User: The target is a tyrosine-type recombinase/integrase from an unclassified Gilliamella, and the binder is a 71-residue minibinder.
Target sequence: MPKIIKRLTDNQIKYSRAKDKNLYLRDGNGLVLIVRKNNIKNWAFKYTSPITNRENSMSLGSYPSVSLDEARSKRDEYIKLLKQKIDPQIYRNSEQQKQLDKQRTTFKYVMNEWYNSSYCKKLKPRTLLKKRQSLEKHIVPFIGNVPIQEITPIMVIELLKPLEQKKNSKHYTD
Starting binder, the first reference: DDDDDDDEGGWTDEEIIRIFRLFALLFPLDGDEFDEEDFEALADFLYRILRYAGNKRSLEEFERLVRRARR

Predicted structure:
Amino acid sequence: MPKIIKRLTDNQIKYSRAKDKNLYLRDGNGLVLIVRKNNIKNWAFKYTSPITNRENSMSLGSYPSVSLDEARSKRDEYIKLLKQKIDPQIYRNSEQQKQLDKQRTTFKYVMNEWYNSSYCKKLKPRTLLKKRQSLEKHIVPFIGNVPIQEITPIMVIELLKPLEQKKNSKHYTD
Amino acid sequence: DDDDDDDEGGWTDEEIIRIFRLFALLFPLDGDEFDEEDFEALADFLYRILRYAGNKRSLEEFERLVRRARR
Repeated sequence: MPKIIKRLTDNQIKYSRAKDKNLYLRDGNGLVLIVRKNNIKNWAFKYTSPITNRENSMSLGSYPSVSLDEARSKRDEYIKLLKQKIDPQIYRNSEQQKQLDKQRTTFKYVMNEWYNSSYCKKLKPRTLLKKRQSLEKHIVPFIGNVPIQEITPIMVIELLKPLEQKKNSKHYTD
Repeated sequence: DDDDDDDEGGWTDEEIIRIFRLFALLFPLDGDEFDEEDFEALADFLYRILRYAGNKRSLEEFERLVRRARR
């Protein structure tokens, strides 16, 4: 049965210890510190999902890496999402996936995908290796780790323009 | 000129053609001729770049350019 709960203090958190069972220290509005054996302390946010109408619990991180103030800030952010009928767990998973997708999809990632493509398998292995080596020499050091969505035509043109000069100046100038 | 936000996802045909030519110079540096298999592999490479980096319009423009080049 929920009651009006006095907010946690740093001293309560610091000196709380679990003996036989987990302790659940409540700050109100869904924020709970779970105190486990061996002085392990984890923040959780408990809420009712607006989609399933079931109780859910989200981890907010470990104490003291996540401070009381930081945990309160995360809880308050998620309460704002709940007011908008957005499930905070689904929202957080989506944002994490977007960040992973951005970081993973670089120029080098696209080059590797191409290298293993069916079109490249039709090339002689030595020819394909030479093409890979040219990319590794002329492009990858400069934009290989740039997310592909941030690459502009001008970036590519400026990197490759010197090859026009190099090609034209073999043994003769043309 | 009236293109306030037109550039957010678009590569122009001129840029695509120039970049294709620059990649063609990059790849056959050993004096090998640029054959049909080289063309298809390069077209696939640029397709993958545009798929992730460009918008739908740029990708459709590239596909049209490749069809014309095959003929």
All structures and effects here are computed, not measured: each effect comes from comparing the interface scores of predicted complexes. The first design combines F27I in helix 1 with Y52T in helix 2. What happens?

Model: A large predicted loss, so the reference stays. In the reference, binder F27 lies against target W114, K131 and L135, while Y52 touches target T105, V110 and I148 and hydrogen-bonds to E113. With both changed, the model no longer places the binder confidently, so there are no new contacts to read. Both mutations remove an aromatic ring, which probably costs contact area, but the pair can't say which matters more.

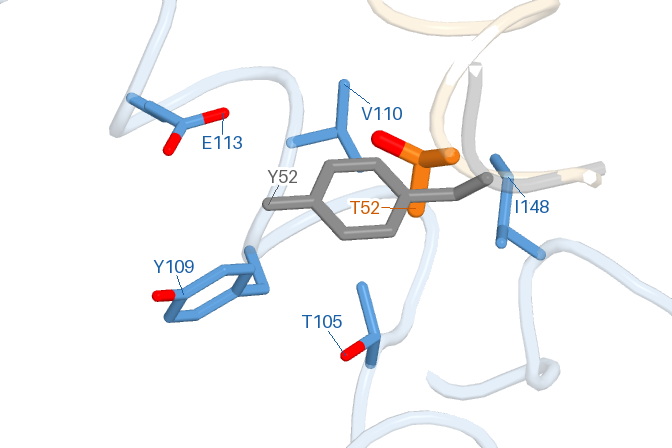
Y52T in close-up, with the old side chain in gray, the new one in orange and target residues T105, Y109, V110, E113 and I148 in blue. Each close-up shows one of several predicted models, with close polar atoms joined by dashes; the discussion ignores those that don't recur across predictions.

User: Next, E40L and I49Y, both in helix 2?

Model: Far inferior by the score, and not adopted. E40 rests on target Y119, and I49 only grazes F107, V110 and I148. The variant has no reliable predicted pose. One possible reason is that tyrosine is too bulky for the place where I49 sits, though E40L changes at the same time.

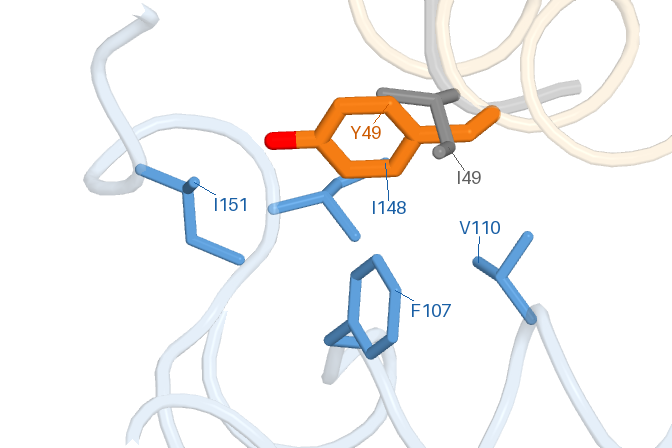
I49Y in close-up, with target residues F107, V110, I148 and I151.

User: What about D44T with Y52Q, again both in helix 2?

Model: The modelled interaction gets much weaker, and the reference is kept. D44 touches target W114 and Y119 and hydrogen-bonds to S117; Y52 has the contacts described earlier. Confidence in the binding pose is lost here too. Glutamine is polar but has no ring, so it probably can't replace the tyrosine's broad contact, while D44T gives up a negative charge. The two effects aren't separated.

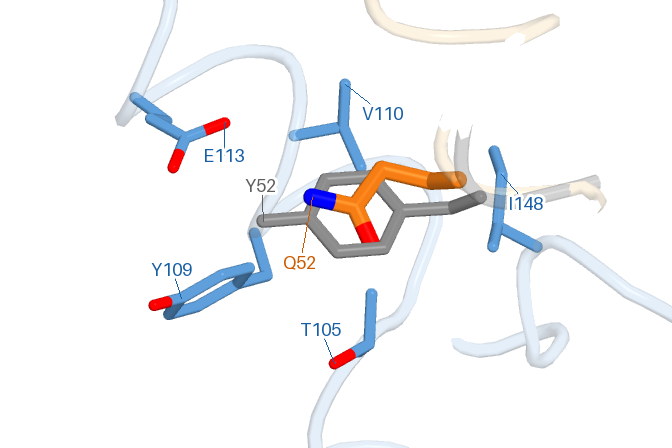
Y52Q in close-up, with target residues T105, Y109, V110, E113 and I148.

User: And Y52L, paired with L29A in the loop after helix 1?

Model: No real change is predicted, so the reference stays. L52 keeps only the contact with target I148, losing T105, V110 and the hydrogen bond to E113. A29 now touches target K130, where L29 had only a faint contact with S134. Leucine is still large and greasy, which may be why this pair holds up, but the contacts alone would have suggested a loss.

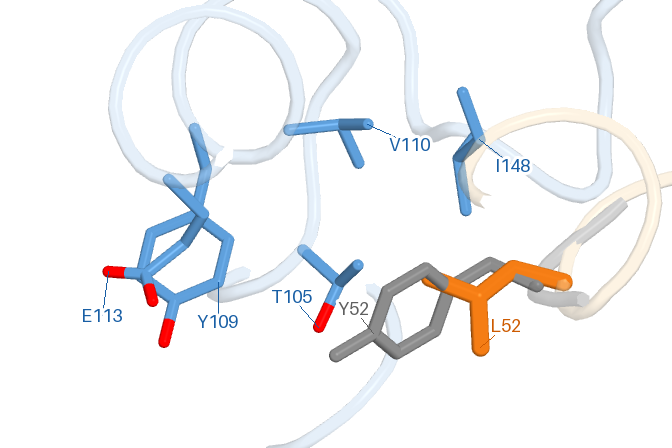
Y52L in close-up, with target residues T105, Y109, V110, E113 and I148.

User: L22A in helix 1 with R48E in helix 2?

Model: This pair is expected to reduce affinity, and it is set aside. L22 touches target I157, L160 and E164; A22 reaches only L160. R48 forms a salt bridge with target E113, and E48 can't, keeping just W114. Placing a negative charge near E113 likely hurts, as does the shorter side chain at 22, but their shares are unknown.

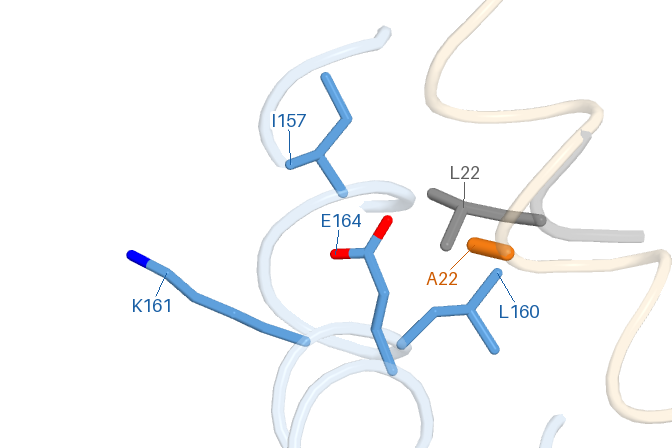
L22A in close-up, with target residues I157, L160, K161 and E164.

User: Now E15L and F23E, both in helix 1?

Model: There is a large predicted loss, and the reference stands. E15 touches target P153, while F23 sits among L135, I139, V156 and L160. No trustworthy pose remains. A charged glutamate among those four hydrophobic target residues is a plausible cause, though E15L isn't tested alone.

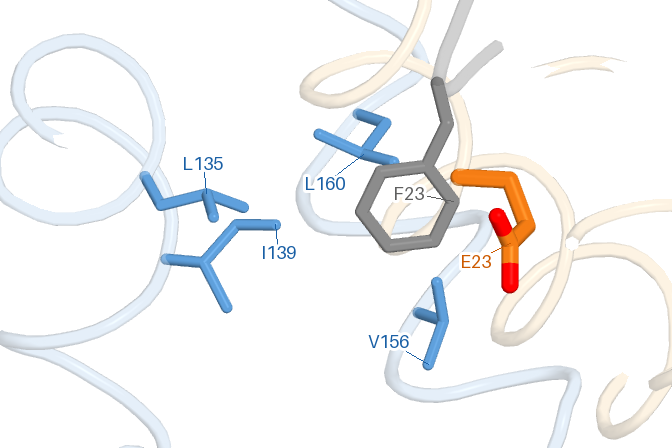
F23E laid onto the earlier design's pose, with target residues L135, I139, V156 and L160.

User: L26V in helix 1 and R48M in helix 2?

Model: The score barely moves, so nothing is carried forward. V26 keeps target S134 and H138 but loses L135 and L163. M48 gives up the salt bridge to E113, yet still touches E113 and W114 and adds V110. Methionine's long, nonpolar side chain may make up for some of the lost charge pairing.

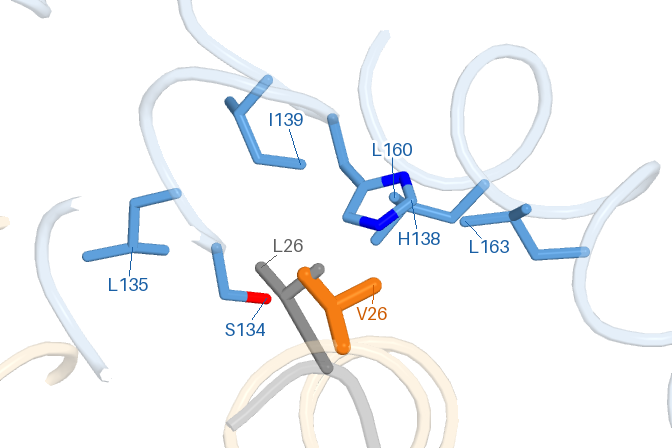
L26V in close-up, with target residues S134, L135, H138, I139, L160 and L163.

User: L25V in helix 1 with Y52P in helix 2?

Model: Inferior by the score; the reference is unchanged. V25 keeps its contacts with target E164 and K167, but P52 keeps only I148 and loses the hydrogen bond to E113. Proline also tends to disturb a helix, so Y52P is the likelier culprit, though not a proven one.

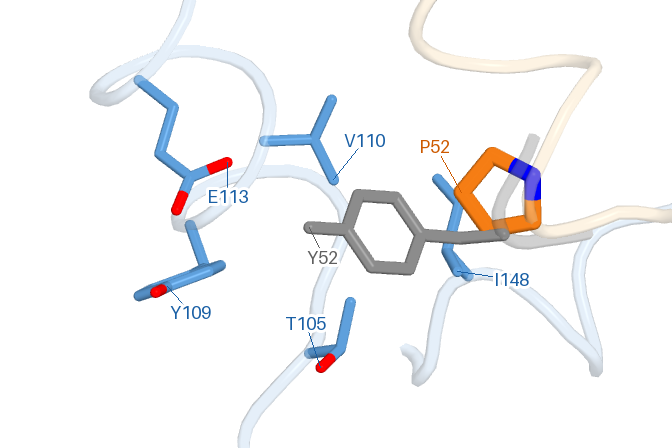
Y52P in close-up, with target residues T105, Y109, V110, E113 and I148.

User: I19E in helix 1 and A53Y in helix 2?

Model: The modelled interaction is far weaker, and the pair is dropped. I19 lies against target P153, V156 and I157, and A53 against I148. The variant gives no dependable pose. A charge facing that nonpolar group probably costs a lot, and a bulky tyrosine in place of a small alanine may add to it.

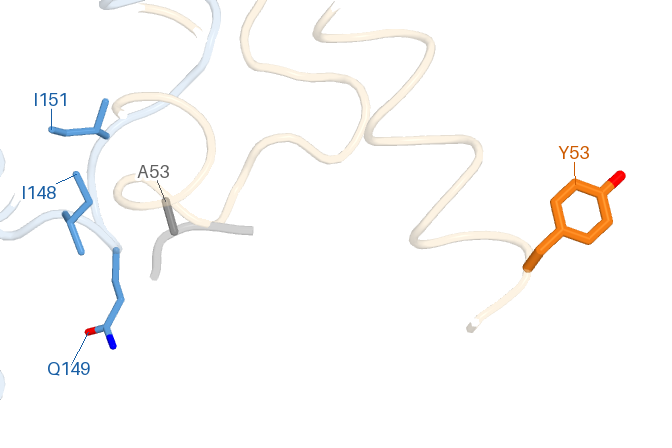
A53Y laid onto the earlier design's pose, with target residues I148, Q149 and I151.

User: F23L and P28A, both in helix 1?

Model: A predicted gain, so both mutations are carried forward in a new reference. The contacts don't fully explain it: L23 touches only target L160, fewer residues than F23 did, and position 28 has no steady target contact before or after. Elsewhere, L25 and L29 now reach target L163, and binder D32 forms a salt bridge with K130. Alanine suits a helix better than proline, which may help, but neither mutation is tested alone.

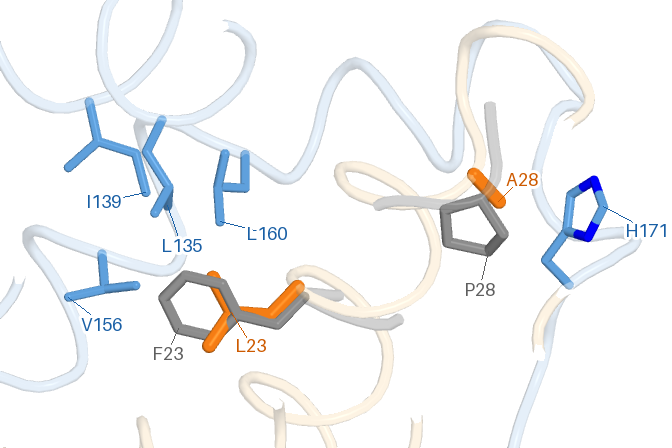
F23L and P28A in close-up, with target residues L135, I139, V156, L160 and H171.

User: On that new reference, L22A with R48F?

Model: It is expected to reduce affinity sharply, and the reference stays. A22 again keeps only target L160. F48 touches E113, W114 and S117 but can't form the salt bridge with E113. Losing that charge pair and the bulk at 22 together probably outweighs the added ring contact.

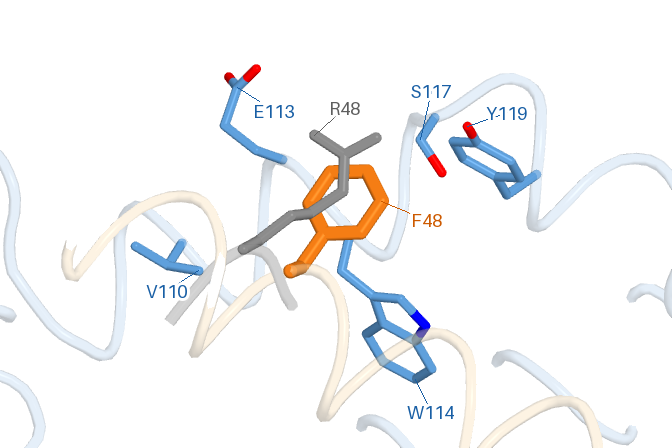
R48F in close-up, with target residues V110, E113, W114, S117 and Y119.

User: I19L in helix 1 and L29Y in the loop?

Model: A predicted loss, so neither is kept. L19 holds on to target V156 but loses P153 and I157. Y29 trades H138 for K166, which it both touches and hydrogen-bonds, and keeps L163. The new hydrogen bond evidently doesn't rescue the pair; the poorer fit of L19 may be the reason.

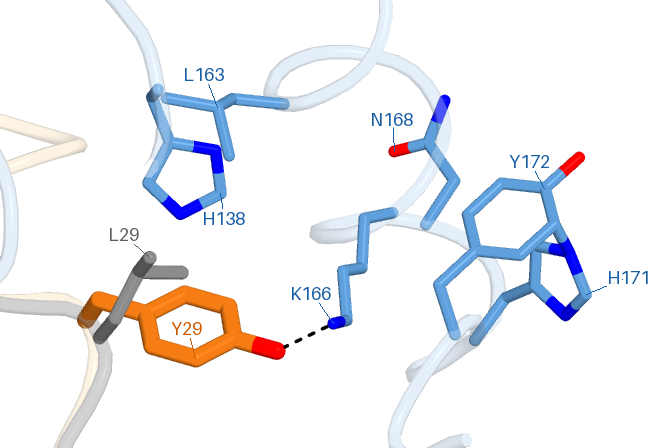
L29Y in close-up, with target residues H138, L163, K166, N168, H171 and Y172.

User: L25H and A28Q, both in helix 1?

Model: The two designs come out level, and the reference is retained. L25 touches target L163, whereas the H25 side chain hydrogen-bonds to that residue's backbone. Q28, like A28, has no steady target contact. A polar contact seems to stand in for a greasy one here.

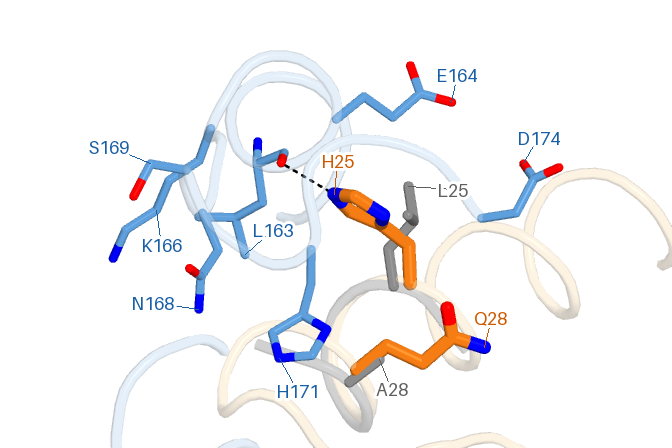
L25H and A28Q in close-up, with target residues L163, E164, K166, N168, S169, H171 and D174.

User: L26K in helix 1 with I49L in helix 2?

Model: Another large loss by the score, so the reference holds. L26 is surrounded by target S134, L135, H138, I139 and L163, and I49 touches I148. The model can't settle on a pose for the variant. A positive charge among largely nonpolar neighbors is the likelier problem, since I49L is a mild change, but the pair leaves this open.

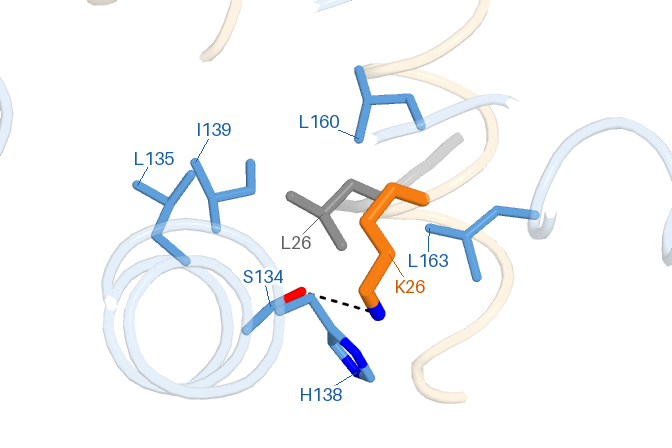
L26K in close-up, with target residues S134, L135, H138, I139, L160 and L163.

User: And E37V with E40L, both in helix 2?

Model: This pair is superior by the score and becomes the new reference. E37 barely reached target K122 and L123, while V37 makes proper contact with both. L40 still touches Y119, as E40 did, and binder F27 gains a backbone hydrogen bond to K131. Swapping charged side chains for nonpolar ones probably suits L123 and Y119, though the split between the two is unknown.

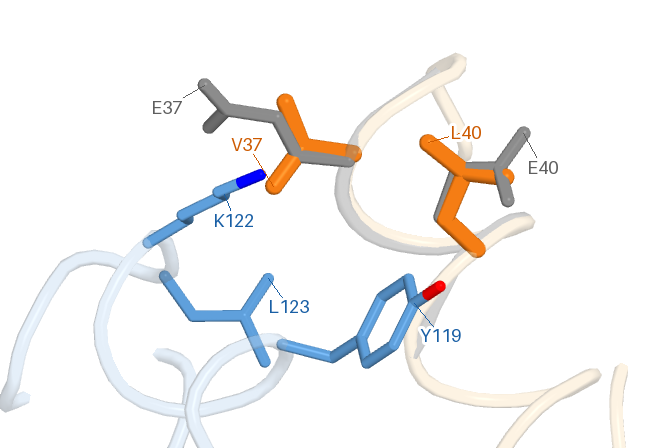
E37V and E40L in close-up, with target residues Y119, K122 and L123.

User: That was the last design. Which one finishes best, and what does this target want from a binder?

Model: The last reference does, carrying F23L, P28A, E37V and E40L. It is predicted to be far better than the start, though whether it really binds is unknown.
Final binder: DDDDDDDEGGWTDEEIIRIFRLLALLFALDGDEFDEVDFLALADFLYRILRYAGNKRSLEEFERLVRRARR

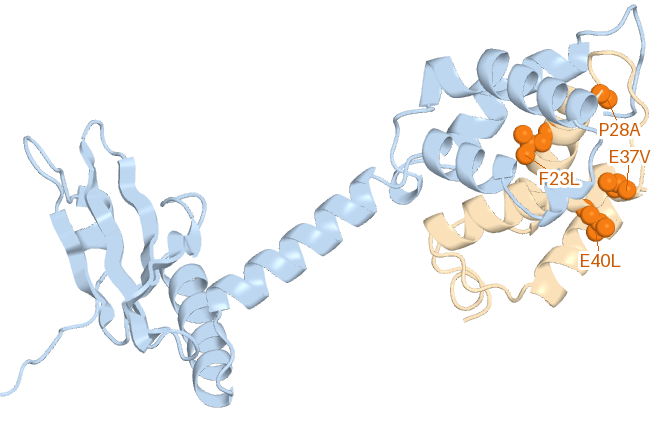
The whole final complex, with the target in pale blue, the binder in pale orange and the side chains that differ from the start as orange spheres.

User: So what should a designer take away?

Model: The predictions favor a nonpolar face on helix 1. I19, L22, L23 and L26 meet target residues such as V156, I157, L160 and L163. Designs with a charge at 19, 23 or 26 all lose heavily, and both with L22A lose, though always alongside a second mutation. Size matters less at 26, where valine comes out level.

On helix 2, position 52 seems to want a large side chain: tyrosine, which also hydrogen-bonds to target E113, or perhaps leucine. The designs with threonine, glutamine or proline there all lose. At 48, arginine pairs with E113; methionine appears tolerable, while glutamate and phenylalanine appear only in losing designs, both with L22A. Nonpolar V37 and L40 suit K122, L123 and Y119. Since E40L also appears in a losing design with I49Y, that tyrosine is the more suspect of the two.

So the advice is to keep helix 1 greasy where it meets the target, keep a positive charge near E113, and avoid charges in nonpolar surroundings. Most mutations were tested in pairs, so these are leads to check one at a time.